Designing a minibinder against a Helicobacter ATP-grasp domain-containing protein

How can a small helical protein cover a greasy surface while also satisfying the backbone groups and charges around it? This site on an ATP-grasp domain-containing protein from Helicobacter poses that problem, with hydrophobic side chains lying among loops and charged residues.

Target sequence: MQKQAQSLYITQYLVTGQEYTIDCLFDAQGQPLYIIPRKRIDVREGKSTKGEVCDVKSLESYIRAMATKTHFVGAINVQAFITAQNEPIFIEVNPRLGGGSALSFAASENWVEAMIEMFIYKRLITPKPVHYGLKMARSYIETYF

Starting binder, 63 residues: LKLPDFPLSPDQQEAIRRHMDGANDPAITDPDTRAIYRMLAEFLASQPPEEAERQVRRVLELL

Here is the predicted structure of the unmutated complex.
Amino acid sequence: MQKQAQSLYITQYLVTGQEYTIDCLFDAQGQPLYIIPRKRIDVREGKSTKGEVCDVKSLESYIRAMATKTHFVGAINVQAFITAQNEPIFIEVNPRLGGGSALSFAASENWVEAMIEMFIYKRLITPKPVHYGLKMARSYIETYF
Amino acid sequence: LKLPDFPLSPDQQEAIRRHMDGANDPAITDPDTRAIYRMLAEFLASQPPEEAERQVRRVLELL
Repeated sequence: MQKQAQSLYITQYLVTGQEYTIDCLFDAQGQPLYIIPRKRIDVREGKSTKGEVCDVKSLESYIRAMATKTHFVGAINVQAFITAQNEPIFIEVNPRLGGGSALSFAASENWVEAMIEMFIYKRLITPKPVHYGLKMARSYIETYF
Repeated sequence: LKLPDFPLSPDQQEAIRRHMDGANDPAITDPDTRAIYRMLAEFLASQPPEEAERQVRRVLELL
């Protein structure tokens, strides 16, 4: 009973809420350089995965608050939902670059290079303006031979 | 850890090895730096080969 009710509850959030992945980059002092929410976009034509970089202040504010309590360095990847009542629900925090991070790089800069500059070469970098609204669509082509 | 299959100078080979194996390098004692090397290595290993090669070439340009 309780497991089935919890599974139904999570399913309803997936149907009624907006899922976000938040790519975050922190410098060597633990200061956030980038906090980039991105969402999947459904398309009518059944297109492959699409994404959009979004300016979601509630998610940004939560990440900034978390960073005052936890020392983050380098990249973290955060999964979250915004419910129909406009409330954030955080699912998972992973200290790694996310698999879909290419969209966040395109909207800002190459974070592989940025981390090398900051942590290996010990250079200060200034974050670039984030291109909010940037969208991505991907298609897969199989080749046989 | 496999190196890219293209011509490299000895200095470039050593630089790539340092970046790709930095998490296991006993000379690197700073925990934050070791974590960054691990993040980079894991990310590159997860990428399609063409993207991984592109990122390695960018790393070489920074050295």

At the start, the binder's second helix lies across the target's V112, M115, F119 and I120 and reaches the neighbouring loops. Its third helix meets the target's N110, E113 and I116. All complexes here are modelled, and every binding outcome is predicted from them, not measured. Each mutant is made from the best design so far and compared with it, and its substitutions are carried forward only where stated.

1. What does D32->R do, given that the binder's D32, in the second helix, rests against the target's V73? Prediction: The mutant is less likely to bind, by the model. No reliable bound arrangement emerges, so any reason is tentative, but arginine's length or positive charge may suit this spot poorly.

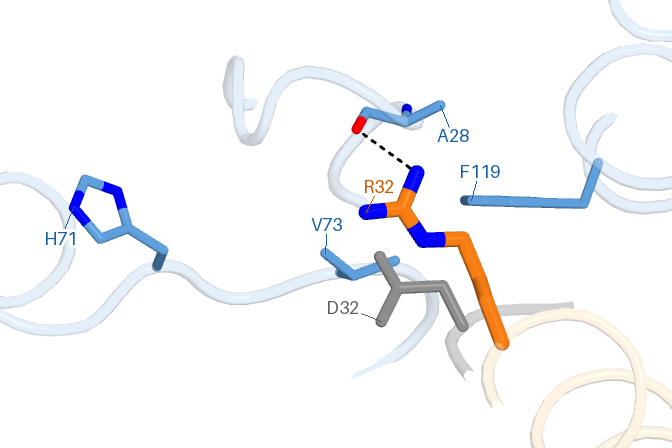
D32->R, with the old side chain in gray, the new one in orange, and the target's A28, H71, V73 and F119 in blue. These views use one predicted model apiece and draw its polar contacts as dashes; the text follows the consensus of the predictions, so the two can differ.

2. The binder's M39, in the second helix, touches the target's A75 and P95, while its loop residue Q47 has no lasting contact. What follows from M39->Q with Q47->M? Prediction: The modelled interface improves, and both substitutions are carried forward. Q39 keeps the old contacts, adds the target's R96 and M115, and hydrogen bonds to the backbone of A75 and P95. M47 stays unengaged, and the binder's Q55 slips off the target's V112. An amide satisfying backbone groups is a plausible reason, though neither substitution is tested alone.

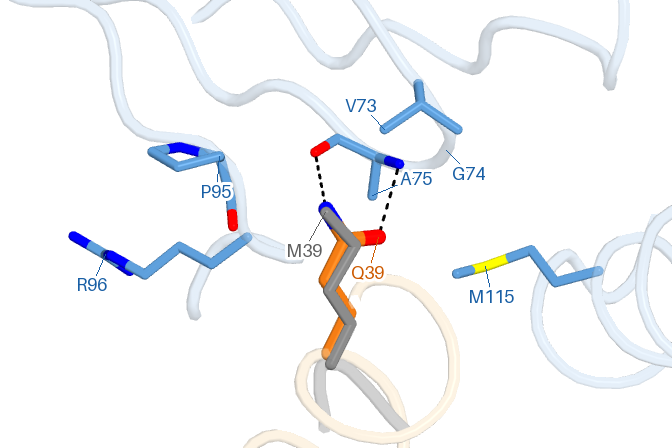
M39->Q among the target's V73, G74, A75, P95, R96 and M115.

3. With the binder's Q39 bonded to the target backbone at A75 and P95, how does Q39->F fare? Prediction: It is expected to reduce affinity sharply. The model cannot place the binder with confidence. Phenylalanine's side chain cannot form those hydrogen bonds, and its ring may be too bulky to fit between the loops.

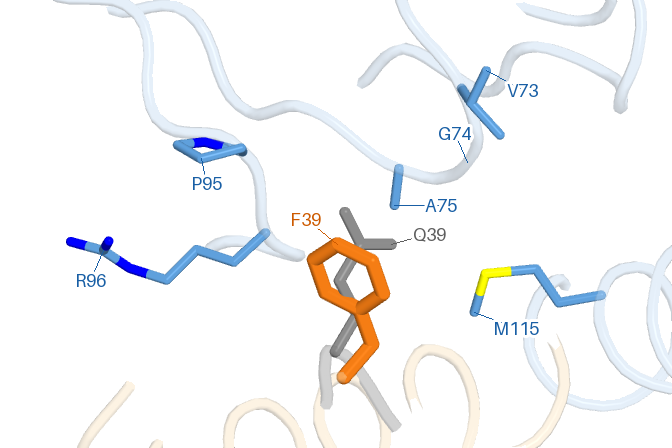
Q39->F beside the target's A75, P95, R96 and M115.

4. The binder's L40, in the second helix, sits against the target's V112 and M115. What is the effect of L40->V? Prediction: The substitution is predicted to boost binding greatly, and the mutant becomes the best design so far. V40 touches only V112. Elsewhere, the binder's D32 meets the target's F119, T33 bonds to the F119 backbone, and Q55 returns to V112, while Q39 loses its packing against P95. A smaller side chain may let the helix settle differently, but the contacts do not establish the cause.

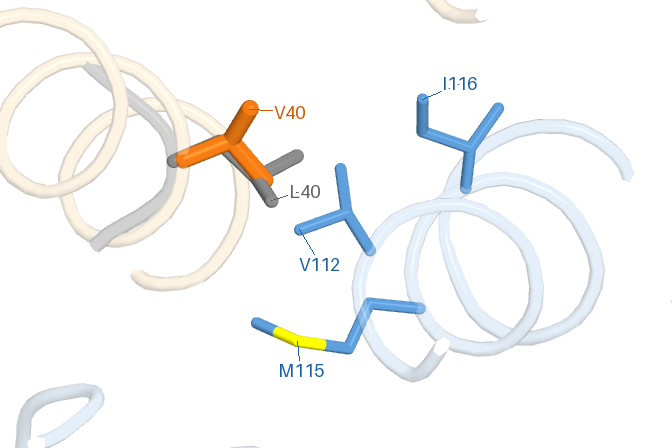
L40->V facing the target's V112, M115 and I116.

5. The binder's T33, in the second helix, hydrogen bonds to the target's K122 and F119 backbone, and its R58, in the third, forms a salt bridge with E113. What happens with T33->L and R58->Y? Prediction: The pair is predicted to be strongly deleterious. L33 leans on F119 without hydrogen bonding, and Y58 finds no steady partner. The binder also loses a salt bridge from D30 to the target's K122, and some packing by D32 and Q55. Lost polar pairing probably matters, though the cost cannot be divided between the substitutions.

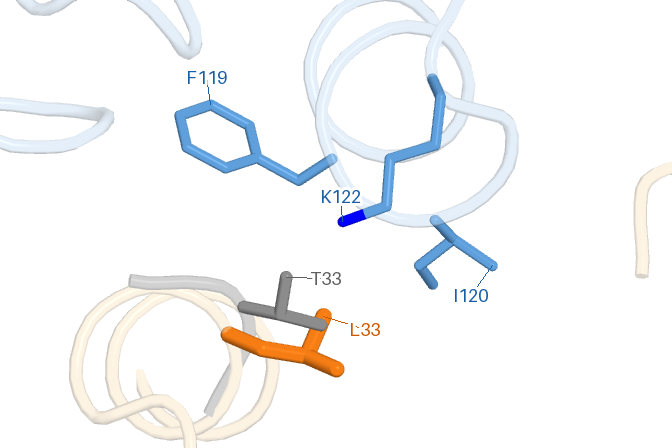
T33->L near the target's F119, I120 and K122.

6. The binder's D32 now hydrogen bonds to the target's H71 and lies against H71, V73 and F119. What comes of D32->E? Prediction: The modelled interface deteriorates markedly. E32 keeps the H71 bond and the V73 contact but no longer packs against H71 or F119. The binder's Q39 loses a bond to the target's V73 backbone, although L62 gains contact with I116. Since the charge is unchanged, the extra length is the likely problem.

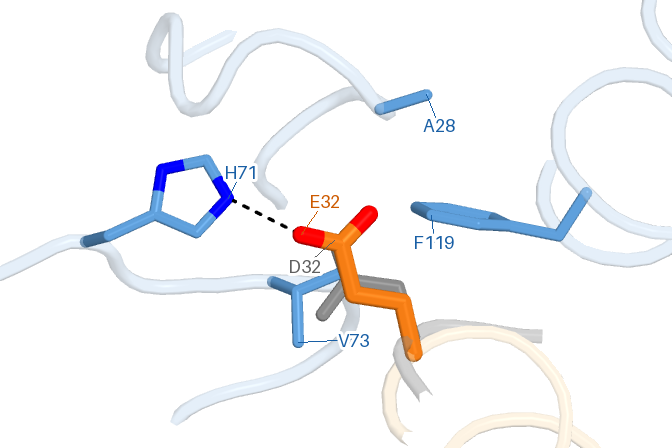
D32->E with the target's A28, H71, V73 and F119.

7. The binder's M20, in the first helix, has no regular target contact, and its V40 touches the target's V112. How do M20->Q and V40->L act together? Prediction: They are predicted to be neutral, so neither is kept. L40 reaches the target's V112, M115 and I116. The binder's L62 and L63 gain contacts, while V59 leaves I116 and Q39 loses its V73 bond. Given mutant 4, restoring leucine costs surprisingly little. Q20 might compensate, but the contacts leave this unexplained.

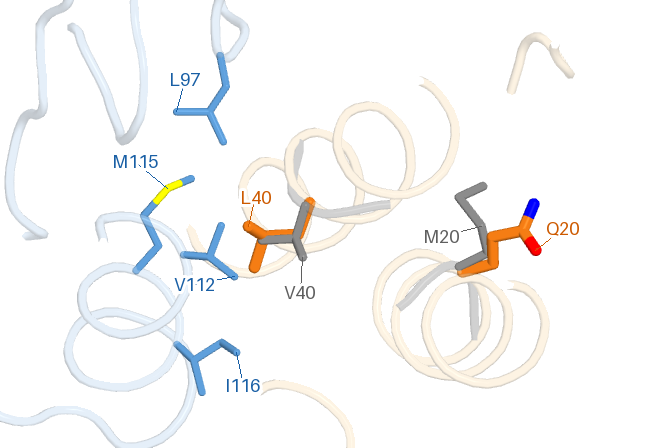
V40->L and M20->Q, shown with the target's L97, V112, M115 and I116.

8. The binder's H19, in the first helix, only grazes the target's I116. What does H19->A do? Prediction: It is expected to enhance affinity and is carried forward. A19 has no persistent target contact, but the binder's L62 and L63 now cover I116 in place of V59. The benefit seems indirect, perhaps because removing the ring gives the end of the third helix room to adjust.

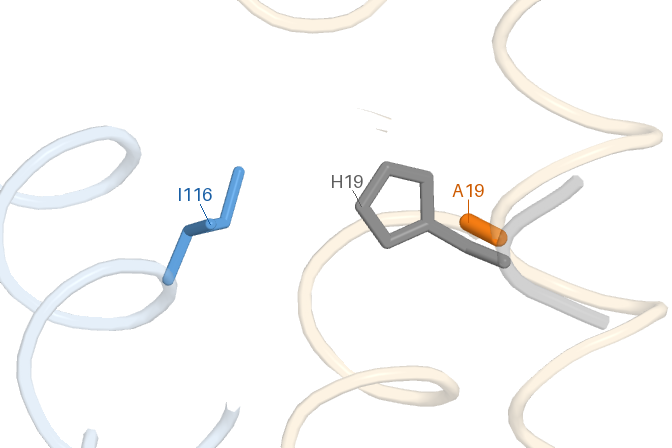
H19->A and the target's I116.

9. What happens to the pairing between the binder's R58 and the target's E113 with R58->K? Prediction: The mutant is about as likely to bind, by the model, and R58 stays. K58 preserves both the packing and the salt bridge, suggesting that either long, positive side chain can serve.

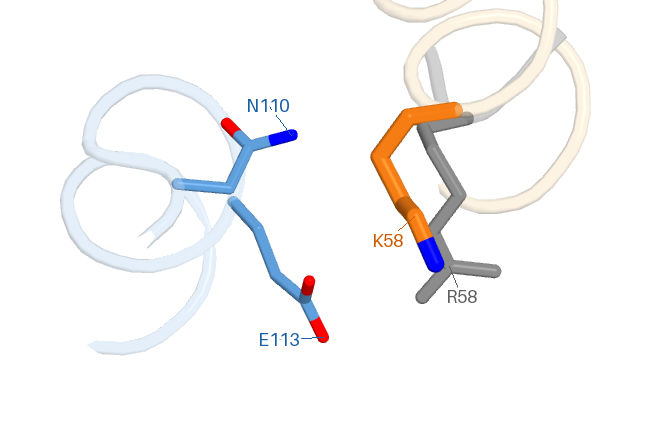
R58->K beside the target's N110 and E113.

10. The binder's I36, in the second helix, nestles against the target's M115 and F119. How does I36->R fare? Prediction: It is predicted to diminish binding severely. No trustworthy complex is obtained. A likely reason is the cost of burying a long, charged side chain against hydrophobic partners.

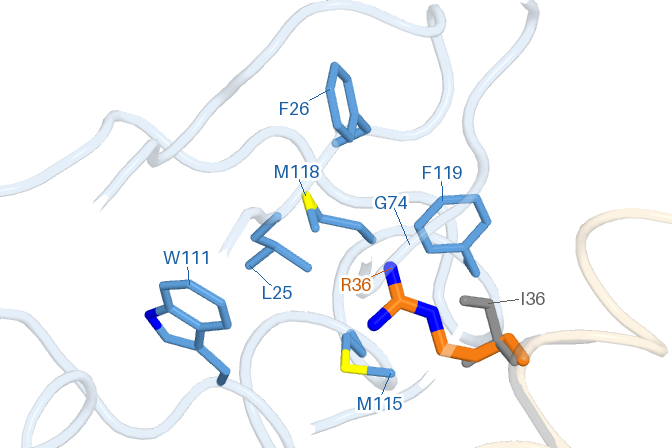
I36->R, laid onto the earlier design's pose, among target residues including W111, M115, M118 and F119.

11. The binder's F43, in the second helix, spans the target's L97, F105 and V112. What results from F43->S? Prediction: By the model, this mutant is far less likely to bind. S43 merely brushes L97 and V112 and misses F105. Serine probably leaves this hydrophobic patch poorly covered, and new contacts from the binder's I36 and L62 to the target's V73 and Y121 do not compensate.

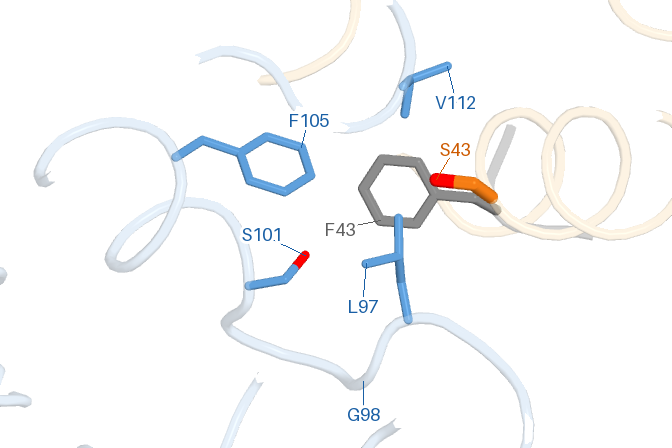
F43->S with the target's L97, G98, S101, F105 and V112.

12. The binder's I36 contacts the target's M115 and F119, and its neighbour Y37 contacts I120. What do I36->L and Y37->H do together? Prediction: The modelled interface deteriorates. L36 keeps its partners and adds I120, H37 still touches I120, and the binder's L62 gains packing against the target's Y121. These contacts do not account for the decline. Altered branching at 36 or a more polar ring at 37 could be responsible.

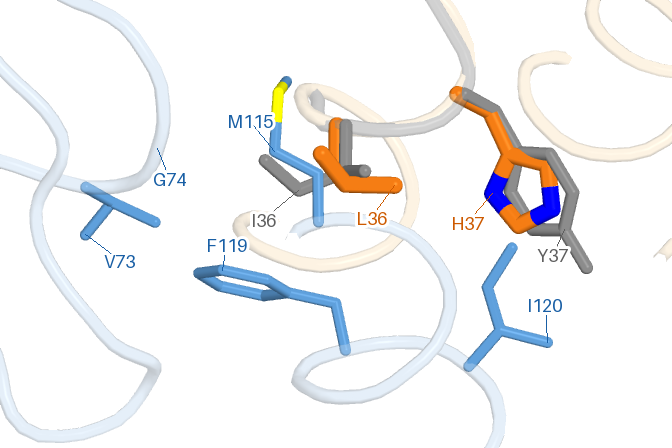
I36->L and Y37->H near the target's M115, F119 and I120.

13. Where the binder's Y37 lies on the target's I120, what is the effect of Y37->L? Prediction: Expected affinity is essentially unchanged, and Y37 is retained. L37 still covers I120, so an aromatic ring seems unnecessary. The binder's T33 and Q39 gain packing, which may offset the loss of polar links from D30 and T33 to the target's K122 and from Q39 to its V73.

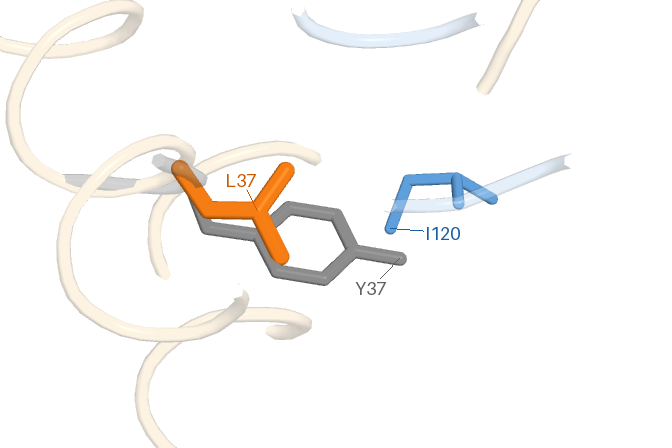
Y37->L and the target's I120.

14. The binder's R58 forms its salt bridge with the target's E113. What follows from R58->E? Prediction: A large reduction in affinity is expected. The binder shifts on the target, and E58 ends up only skimming the target's T70. Replacing attraction to E113 with repulsion is the likely cause, consistent with the tolerance for lysine.

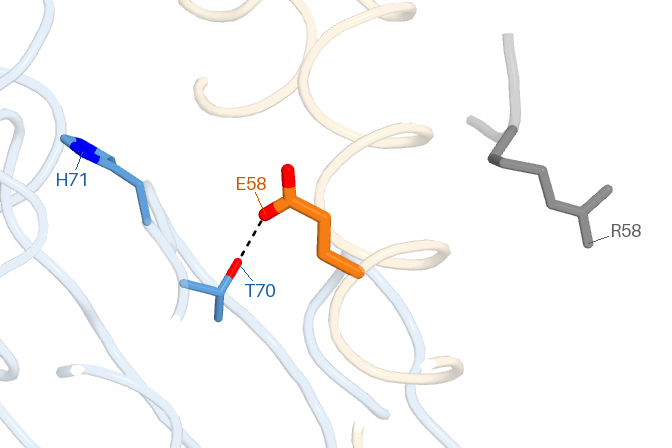
R58->E, with the old binder laid onto the mutant's pose, near the target's T70 and H71.

15. The binder's L62, in the third helix, touches the target's E113 and I116 and hydrogen bonds through its backbone to Y121. How does L62->M compare? Prediction: The substitution is predicted to be neutral and is not adopted. M62 keeps those interactions and adds packing against E117 and Y121. The extra contact may be too peripheral to matter, or offset by methionine's flexibility.

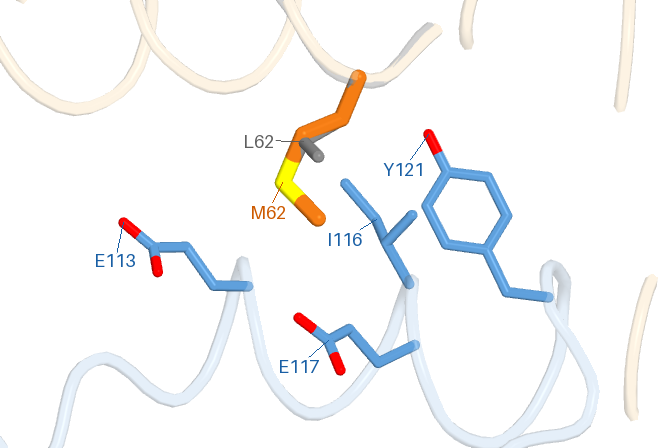
L62->M among the target's E113, I116, E117 and Y121.

16. What does I36->Q do where the binder's isoleucine meets the target's M115 and F119? Prediction: It is predicted to be highly deleterious. Q36 keeps only F119. The binder's D32 loses its bond to the target's H71, and Q39 loses its V73 bond and A75 packing. Even an uncharged polar group appears to suit this hydrophobic spot badly, unsettling its neighbours too.

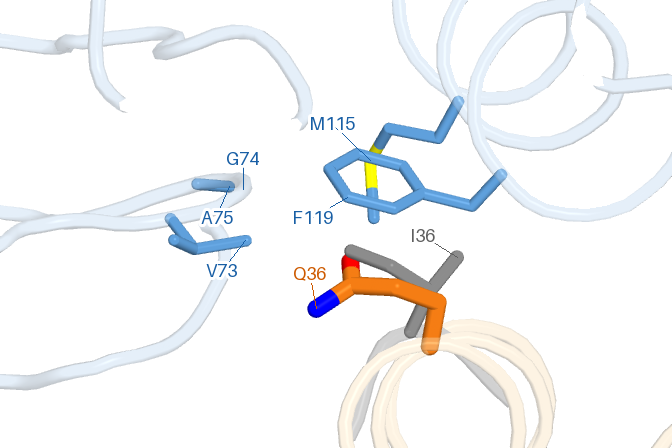
I36->Q beside the target's V73, G74, A75, M115 and F119.

17. The binder's loop residue D30 forms a salt bridge with the target's K122, and its V40 touches V112. What happens with D30->L and V40->F? Prediction: The model makes binding much less likely and finds no dependable placement. Leucine cannot make the salt bridge, and phenylalanine may crowd the target helix. Either or both could explain the result.

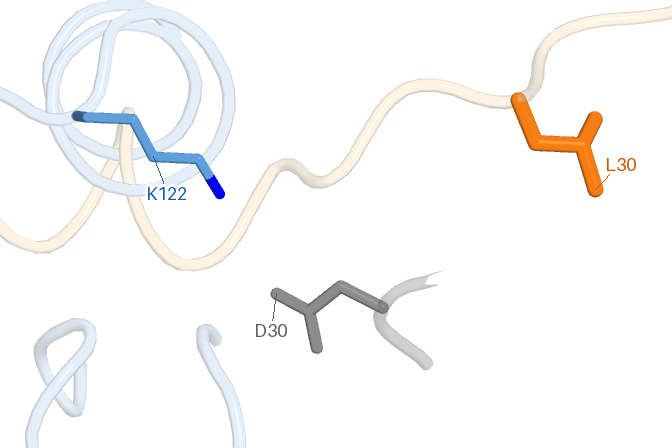
D30->L, laid onto the earlier design's pose, with the target's K122.

18. The ring of the binder's F43 covers the target's L97, F105 and V112. How does F43->V fare? Prediction: The modelled interface deteriorates greatly. V43 holds L97 and V112 but falls short of F105. The binder's I36, V40 and V59 gain contacts, while Q39 and Q55 lose some. Taken with the serine mutant, this suggests that the position needs size and reach as well as hydrophobicity.

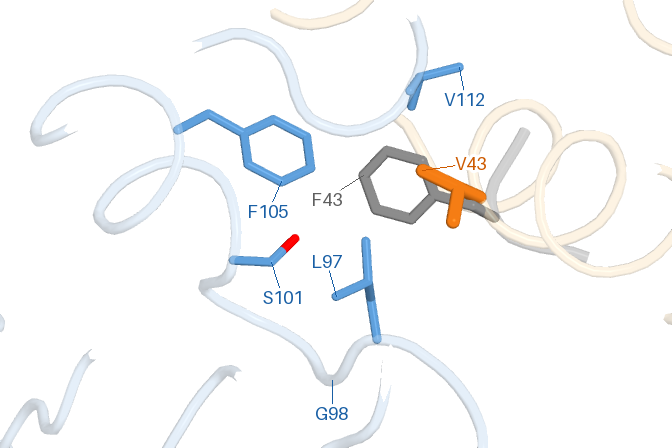
F43->V facing the target's L97, G98, S101, F105 and V112.

The best design overall is mutant 8, which carries H19->A, M39->Q, L40->V and Q47->M. By the model it is far more likely to bind than the starting design, and its interface is predicted with confidence.

Final sequence: LKLPDFPLSPDQQEAIRRAMDGANDPAITDPDTRAIYRQVAEFLASMPPEEAERQVRRVLELL

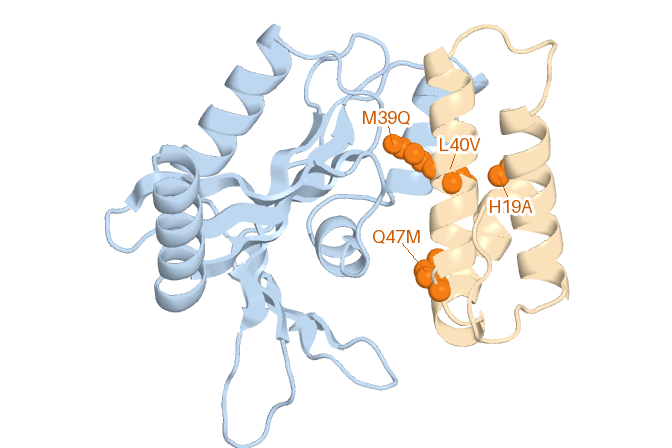
The whole final complex, with the target in pale blue, the binder in pale orange, and side chains that differ from the start as orange spheres.

For this target, the predictions favor a hydrophobic core on the binder's second helix: isoleucine at 36 against the target's M115 and F119, and a large ring at 43 reaching L97, F105 and V112. Compact valine is favored at binder position 40, although leucine does about as well alongside Q20. Tyrosine or leucine at 37 covers the target's I120, and leucine or methionine at 62 covers its I116. Alanine is preferred to histidine at binder position 19, just off the interface.

Around that core, the predictions favor closely matched polar groups. The binder's Q39, which arrives together with M47, bonds to the target's loop backbone. A short aspartate at 32 meets the target's H71, and a positive side chain at 58 pairs with its E113. The binder's D30 and T33 hold the target's K122, and its Q55 bonds to N110, though none of these is tested alone. The changes to avoid are longer side chains at 32, polar or charged ones at 36, a bulky ring at 39, small ones at 43 and a negative charge at 58.